# Designing a nanobody against a PepSY domain-containing protein

Target, a PepSY domain-containing protein from Ignavibacteria: MTALKTLLLLTFVCCININAQFDIDKIMTIEFSSSSQEIKNLYQNITWEEKSSERGSSLSYYDWLEPNSLRISFSFNTKNEMTIKSITNGKRNETDAKKVFEQIKALAQNKLGKKFEEKSFFGVDLKIWKSDPRFDVLLTTKDDRASLVIAKKGSLPMI

Starting nanobody, numbered sequentially: QVQLVESGGGLVQAGGSLRLSCGASGTIFFLLSMGWYRQASGKQRELVASIAFDGSTKYADSVKGRFTISRDNAKNTVYLQMNSLKPEDTAVYYCKADALNEFGVNDYWGQGTQVTVSS

In silico complex, binder last:
Amino acid sequence: MTALKTLLLLTFVCCININAQFDIDKIMTIEFSSSSQEIKNLYQNITWEEKSSERGSSLSYYDWLEPNSLRISFSFNTKNEMTIKSITNGKRNETDAKKVFEQIKALAQNKLGKKFEEKSFFGVDLKIWKSDPRFDVLLTTKDDRASLVIAKKGSLPMI
Amino acid sequence: QVQLVESGGGLVQAGGSLRLSCGASGTIFFLLSMGWYRQASGKQRELVASIAFDGSTKYADSVKGRFTISRDNAKNTVYLQMNSLKPEDTAVYYCKADALNEFGVNDYWGQGTQVTVSS
Repeated sequence: MTALKTLLLLTFVCCININAQFDIDKIMTIEFSSSSQEIKNLYQNITWEEKSSERGSSLSYYDWLEPNSLRISFSFNTKNEMTIKSITNGKRNETDAKKVFEQIKALAQNKLGKKFEEKSFFGVDLKIWKSDPRFDVLLTTKDDRASLVIAKKGSLPMI
Repeated sequence: QVQLVESGGGLVQAGGSLRLSCGASGTIFFLLSMGWYRQASGKQRELVASIAFDGSTKYADSVKGRFTISRDNAKNTVYLQMNSLKPEDTAVYYCKADALNEFGVNDYWGQGTQVTVSS
């Protein structure tokens, strides 16, 4: 490989990394024991959004799963324990929700397999993966929202 | 984040009917159940009827055969059809929802709607 081709390859890799591509394996491996600060330390060049309510708090950022925007959230209960990691459509409209739903469904099935339970309620189909002892995974969509929810085992007692 | 809005309460003669409705809105990943509770003056709040995401329903013994819980498949809405109303059905009726959102599974309550059954 010529020095010019090597330089172009290195430049291309740097540009890709600057664009903060979505990585489901990174999300899945972040432990529920992680603090907000520990999570922030795993990232570079992220604009974090933080919310609080009487029911808990969340730490969120936007990412890409080309061509679509995603919203990634880490959610903490009132004892500051992380219970939920979630991946949702970044733009809240029905068109983007449908596109993102198909993308995150494909990722979930590739990562977790095709052995899932299905349930329906209020016209919403729910897919549930329960085989991992560390977490349960829920995939759902309704109206303007598609969600892949990774819940700490035991935090969703009716599942 | 999650808001419940009840409607359909009012004054009705014994033997009459009312239909309550409750809509859930806000940021919800999944609704796990919706239902109705009531509180008569000086009494504790009690379950009237509920429907869970697995399709199961529950009714208080005092309303079985007279009240029917149903849902709108296109909306996050439940209805309580109340037939053959009696004075002892007089209460404030509260909608309850158990919802999964970014803060986990929590219960949410409406502000209540008054039902008064006159003899």

All structures and binding outcomes here come from computation, not measurement.

## 1. F30→L and L31→Y

This double mutation in the binder's CDR1 comes out ahead in the prediction and becomes the parent sequence. The smaller L30 keeps target F121 and L126 but loses V124. Y31 lies against target F122 as leucine did, now pairing two aromatic rings, and binder F53 gains a backbone hydrogen bond to F122. Neither mutation can be credited separately.

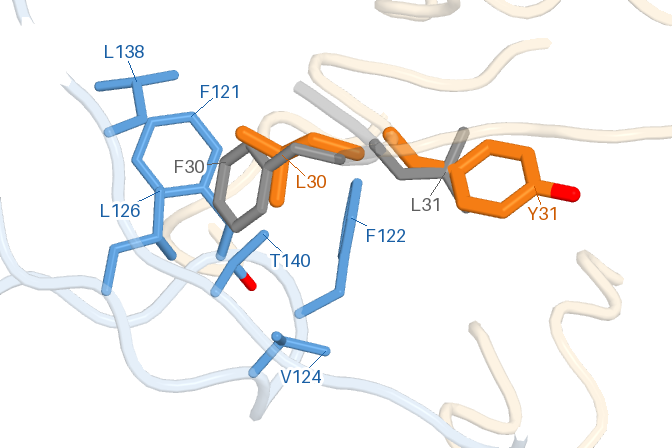
F30→L and L31→Y near target F121, F122 and L126, with old side chains gray, new ones orange and target residues blue. These views use one predicted model apiece and draw its polar contacts as dashes; the text goes by what most predictions agree on, which may be fewer bonds.

## 2. L30→F, F53→I and V105→N

Together these mutations are predicted to be advantageous, and all are carried forward. The restored F30 reaches target V124, L126, L138 and T140. In CDR2, I53 lacks the backbone bond to target F122 but adds L126, M158 and I159 to its F121 contact. In CDR3, N105 rests on target L156, which valine only grazed. Broader hydrophobic packing may explain the gain.

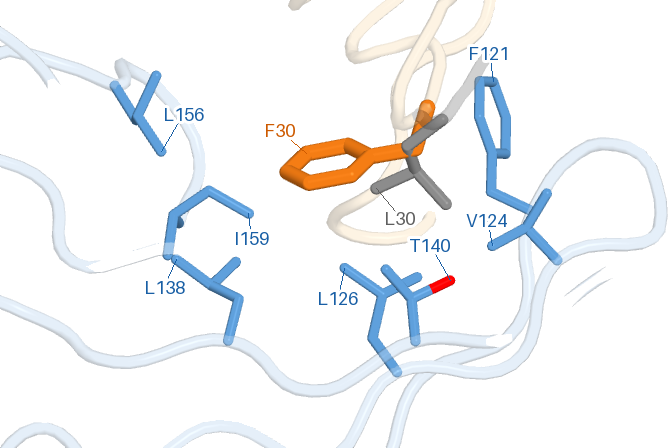
L30→F among target V124, L126, L138 and T140.

## 3. L32→I and N106→H

The pair is predicted to be tolerated, without benefit, so the parent sequence stands. I32 keeps target P157 and exchanges L156 for M158, one nonpolar contact for another. H106 lies against target R55 as asparagine did, adding a hydrogen bond to its backbone.

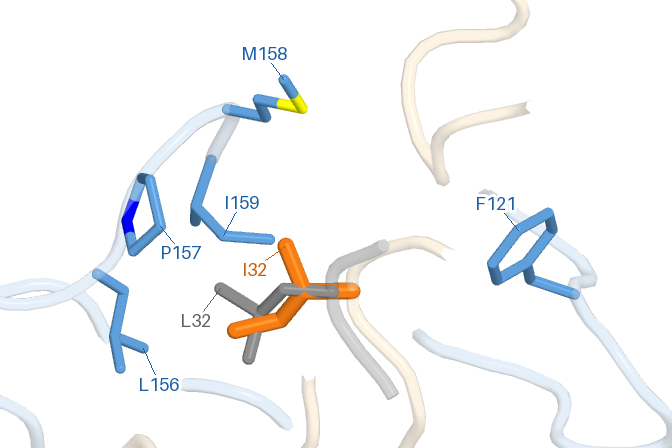
L32→I beside target L156, P157 and M158.

## 4. I28→W

This CDR1 mutation comes out far behind in the prediction. Both side chains merely brush target R145, so the larger ring adds no packing. Elsewhere, contacts with target L156, K142 and S58 are lost, suggesting that its bulk disturbs how the binder sits.

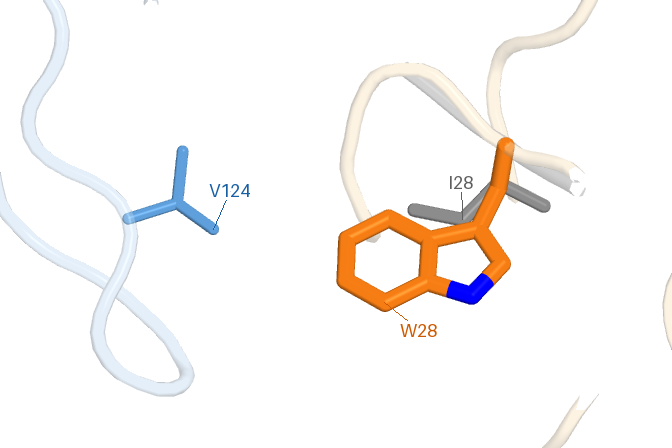
I28→W near target V124.

## 5. D107→S

Serine at this CDR3 position is predicted to be advantageous and enters the parent sequence. Both residues hydrogen-bond to target R55 through their backbone, so the interaction does not need aspartate's charge. Binder E102 gains packing against target S58, but the contacts do not clearly explain the improvement.

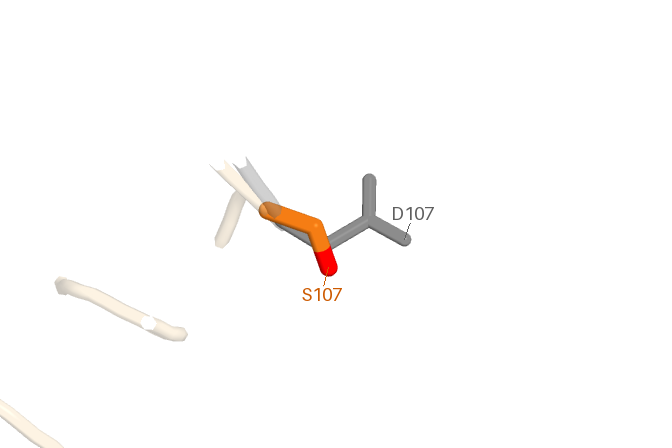
D107→S, with no target residue close enough to be drawn.

## 6. N105→D

The prediction puts this candidate far behind the parent sequence. N105 lightly touches target S155, L156 and P157, whereas D105 forms a salt bridge and backbone hydrogen bonds with target R55. In the altered pose, binder F29 loses target I84, S86 and V149. The new ion pair apparently costs more in packing than it returns.

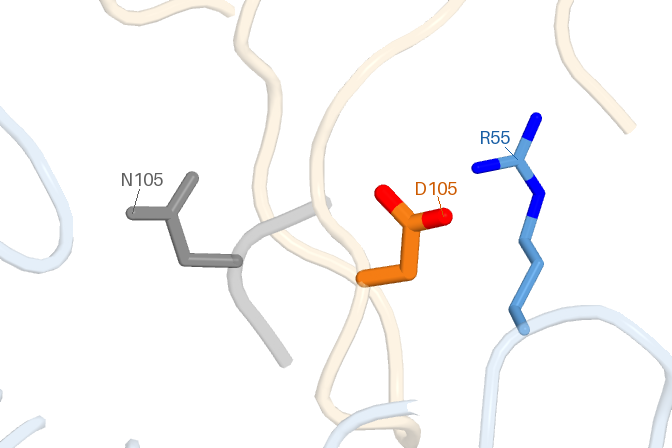
N105→D near target R55, with the old binder laid onto the new pose.

## 7. I53→M and N106→W

These mutations are predicted to be severely damaging. M53 trades target M158 for K119, while W106 keeps target R55 and adds T78. Meanwhile binder F29 loses target I84, and F30 loses V124 and T140. Either longer side chain could be unsettling CDR1.

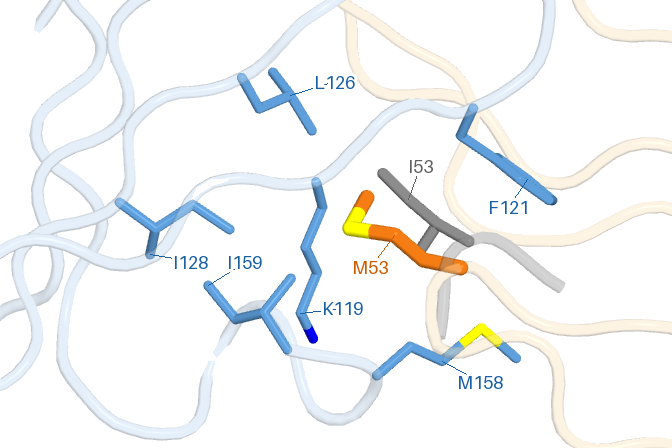
I53→M among target K119, F121, L126, M158 and I159.

## 8. D54→E, E102→D and F103→T

This candidate falls far behind in the prediction. E54 has only a loose contact with target M158. The shorter D102 keeps the salt bridge to target R71 but loses the one to K51, along with hydrogen bonds to S58, S73 and S75. T103 scarcely meets the surface that phenylalanine covered. Reach probably matters in CDR3, even when charge is conserved.

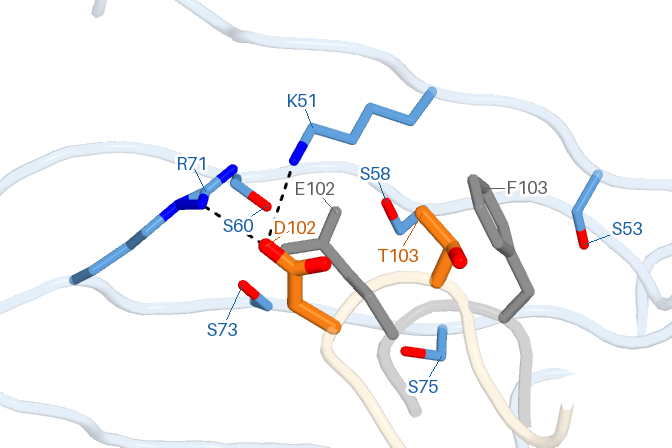
E102→D and F103→T near target K51, S58, R71, S73 and S75.

## 9. L100→F and E102→F

Two new CDR3 rings are predicted to be highly damaging. F100 adds target P157 to leucine's I84 and L156 contacts. F102 packs against target S73 and R145 but cannot form glutamate's salt bridges or side-chain hydrogen bonds. Leaving target K51 and R71 without that partner is a likely cost, though binder F30 also shifts.

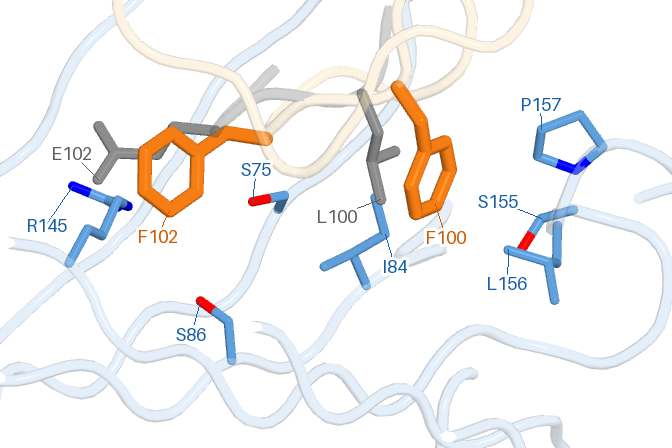
L100→F and E102→F near target S75, I84, R145, L156 and P157.

## 10. L100→Y

Tyrosine comes out behind in the prediction. Like phenylalanine, it keeps target I84 and L156 and adds P157. With either ring, binder L32 loses target L156, and F30 exchanges target T140 for L156 and I159. An aromatic residue here seems to crowd its CDR1 neighbours.

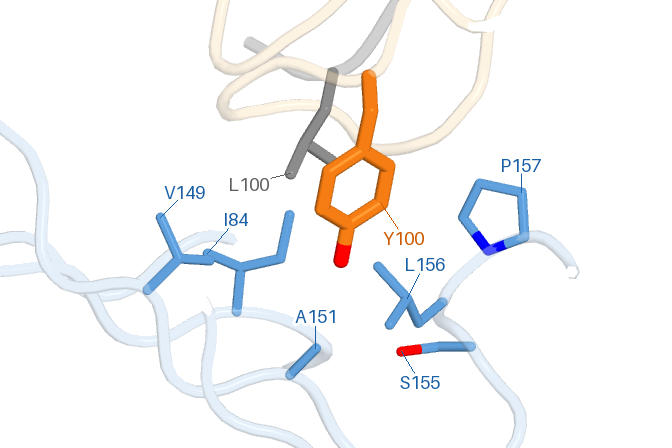
L100→Y beside target I84, L156 and P157.

## 11. S33→A

This CDR1 mutation is predicted to be neutral and is not kept. Serine skims target F121 and M158, while alanine packs against M158. The hydroxyl appears dispensable, and the small nonpolar contact brings no evident gain.

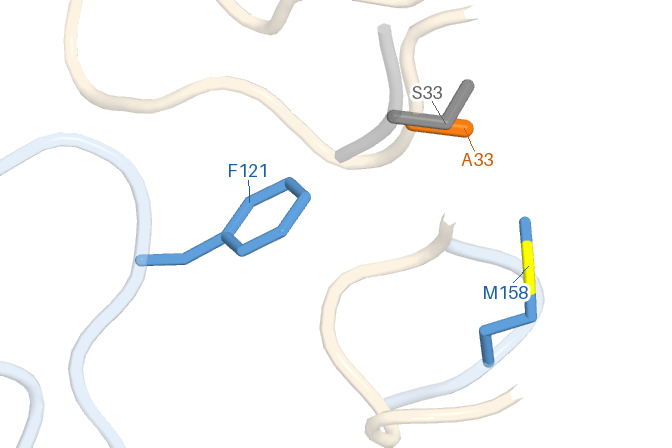
S33→A beside target F121 and M158.

## 12. F103→A

Removing this ring is predicted to be damaging. F103 covers target K51 to S53 and R55 to S57, whereas alanine just grazes R55. Binder E102 also loses its bonds to target K51 and S58. The ring probably both covers this polar surface and steadies its neighbour.

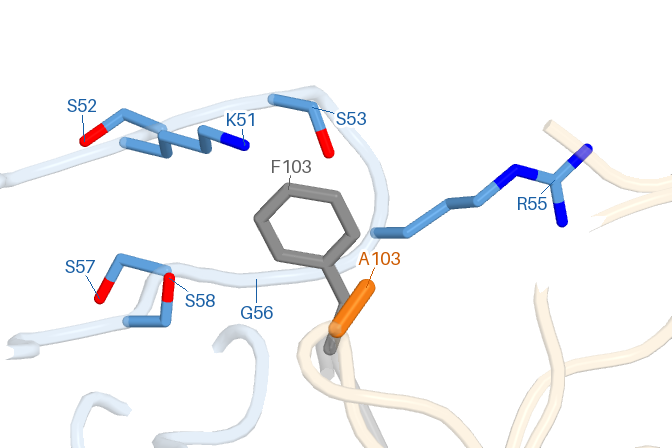
F103→A against target K51 to S53 and R55 to S58.

## 13. T27→R, Y31→N and S33→N

In the prediction, this CDR1 candidate comes out behind. T27 only brushes target R145, while R27 brings a positive charge near target R92. N31 keeps target F121 but loses F122, and N33 makes little contact. Repulsion and lost aromatic packing could both contribute.

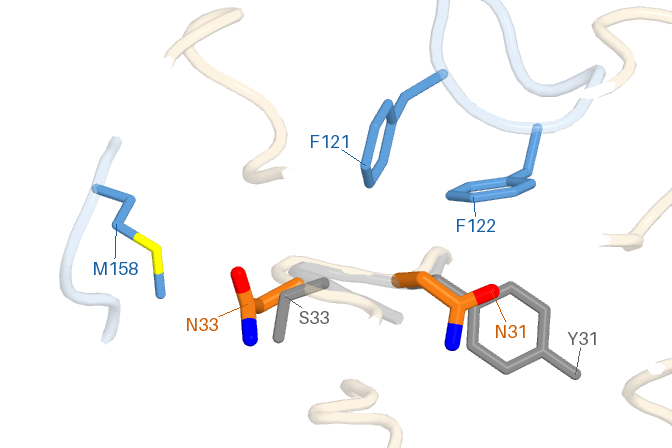
Y31→N and S33→N near target F121, F122 and M158.

## 14. L32→S and L100→D

This pair is predicted to be severely damaging. Both leucines pack against target L156, with L32 also reaching P157 and L100 reaching I84. The candidate has no reliable modelled pose, so its contacts cannot be read. Polar and charged groups plausibly suit this hydrophobic patch poorly.

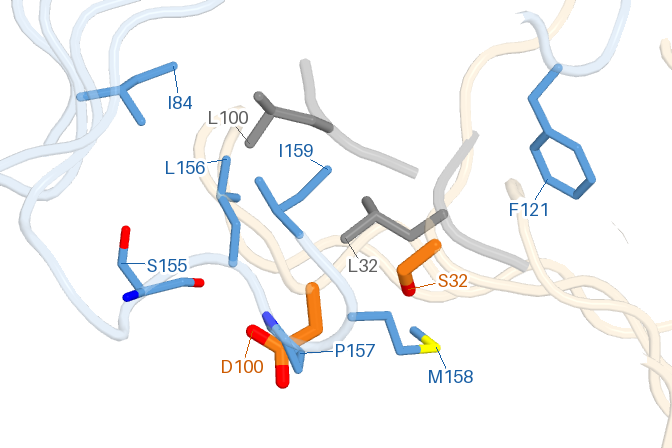
L32→S and L100→D near target I84, L156 and P157, with the variant laid onto the earlier design's pose.

## 15. Y31→L and I53→F

Restoring these two starting residues leaves the candidate far behind in the prediction. L31 keeps target F122 but loses F121. F53 retains all of isoleucine's partners and adds target K119, yet binder D54 loses target M158 and E102 loses its hydrogen bond to target S58. Y31 and I53 are favored as a pair, though their separate shares are unresolved.

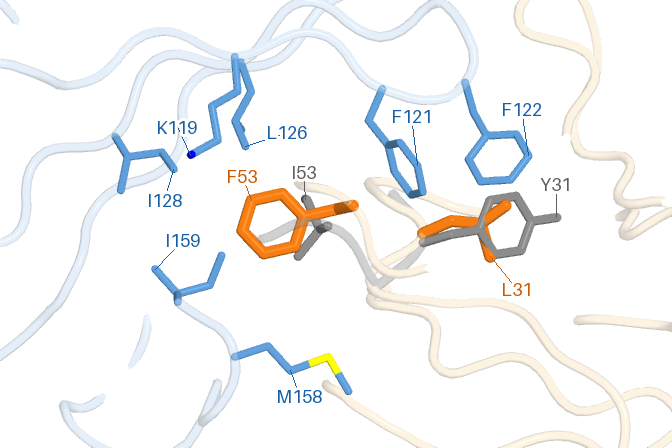
Y31→L and I53→F near target K119, F121, F122 and L126.

## 16. N101→Y and G104→S

These CDR3 mutations are predicted to be strongly damaging. N101 lightly touches target I84, but Y101 finds no stable partner, and S104 grazes target T83 as glycine did. Between them, binder E102 loses target S58. The loop may depend on asparagine and glycine for its shape, as both accept unusual backbone angles.

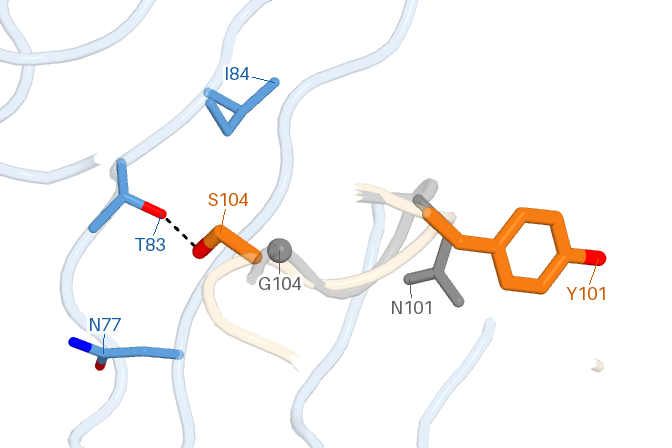
N101→Y and G104→S near target N77, T83 and I84.

## What the predictions favor

The best design is candidate 5, which carries L31→Y, F53→I, V105→N and D107→S. It comes out far ahead of the start in the prediction, with a confidently modelled interface.

Final sequence: QVQLVESGGGLVQAGGSLRLSCGASGTIFFYLSMGWYRQASGKQRELVASIAIDGSTKYADSVKGRFTISRDNAKNTVYLQMNSLKPEDTAVYYCKADALNEFGNNSYWGQGTQVTVSS

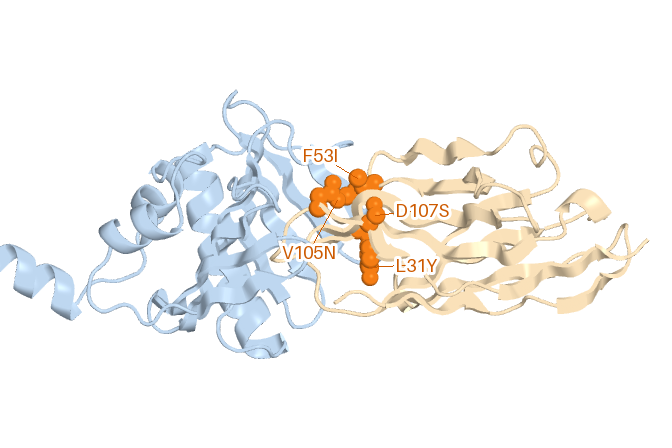
The final complex, with the target pale blue, the binder pale orange and side chains that differ from the start as orange spheres.

The predictions favor broad hydrophobic coverage of the target's strands and loops. Binder F29 lies on target I84, S86 and V149, and F30 on V124, L126, L138 and T140. An aromatic Y31 meets target F121 and F122, with a branched I53 spanning F121, L126, M158 and I159. Aliphatic side chains at binder positions 32 and 100 suit the patch around target L156.

On the polar side, the predictions favor a full-length glutamate at binder 102 to bridge target K51 and R71, a ring at 103 to cover the stretch around R55, and neutral residues at 105 and 107.

They disfavor tryptophan at binder 28, aromatics at 100 and aspartate at 105. Combined mutations also caution against positive charge at 27, polar replacements for both leucines at 32 and 100, and enlarging 101 and 104. Above all, avoid adding a contact at the expense of the packing already in place.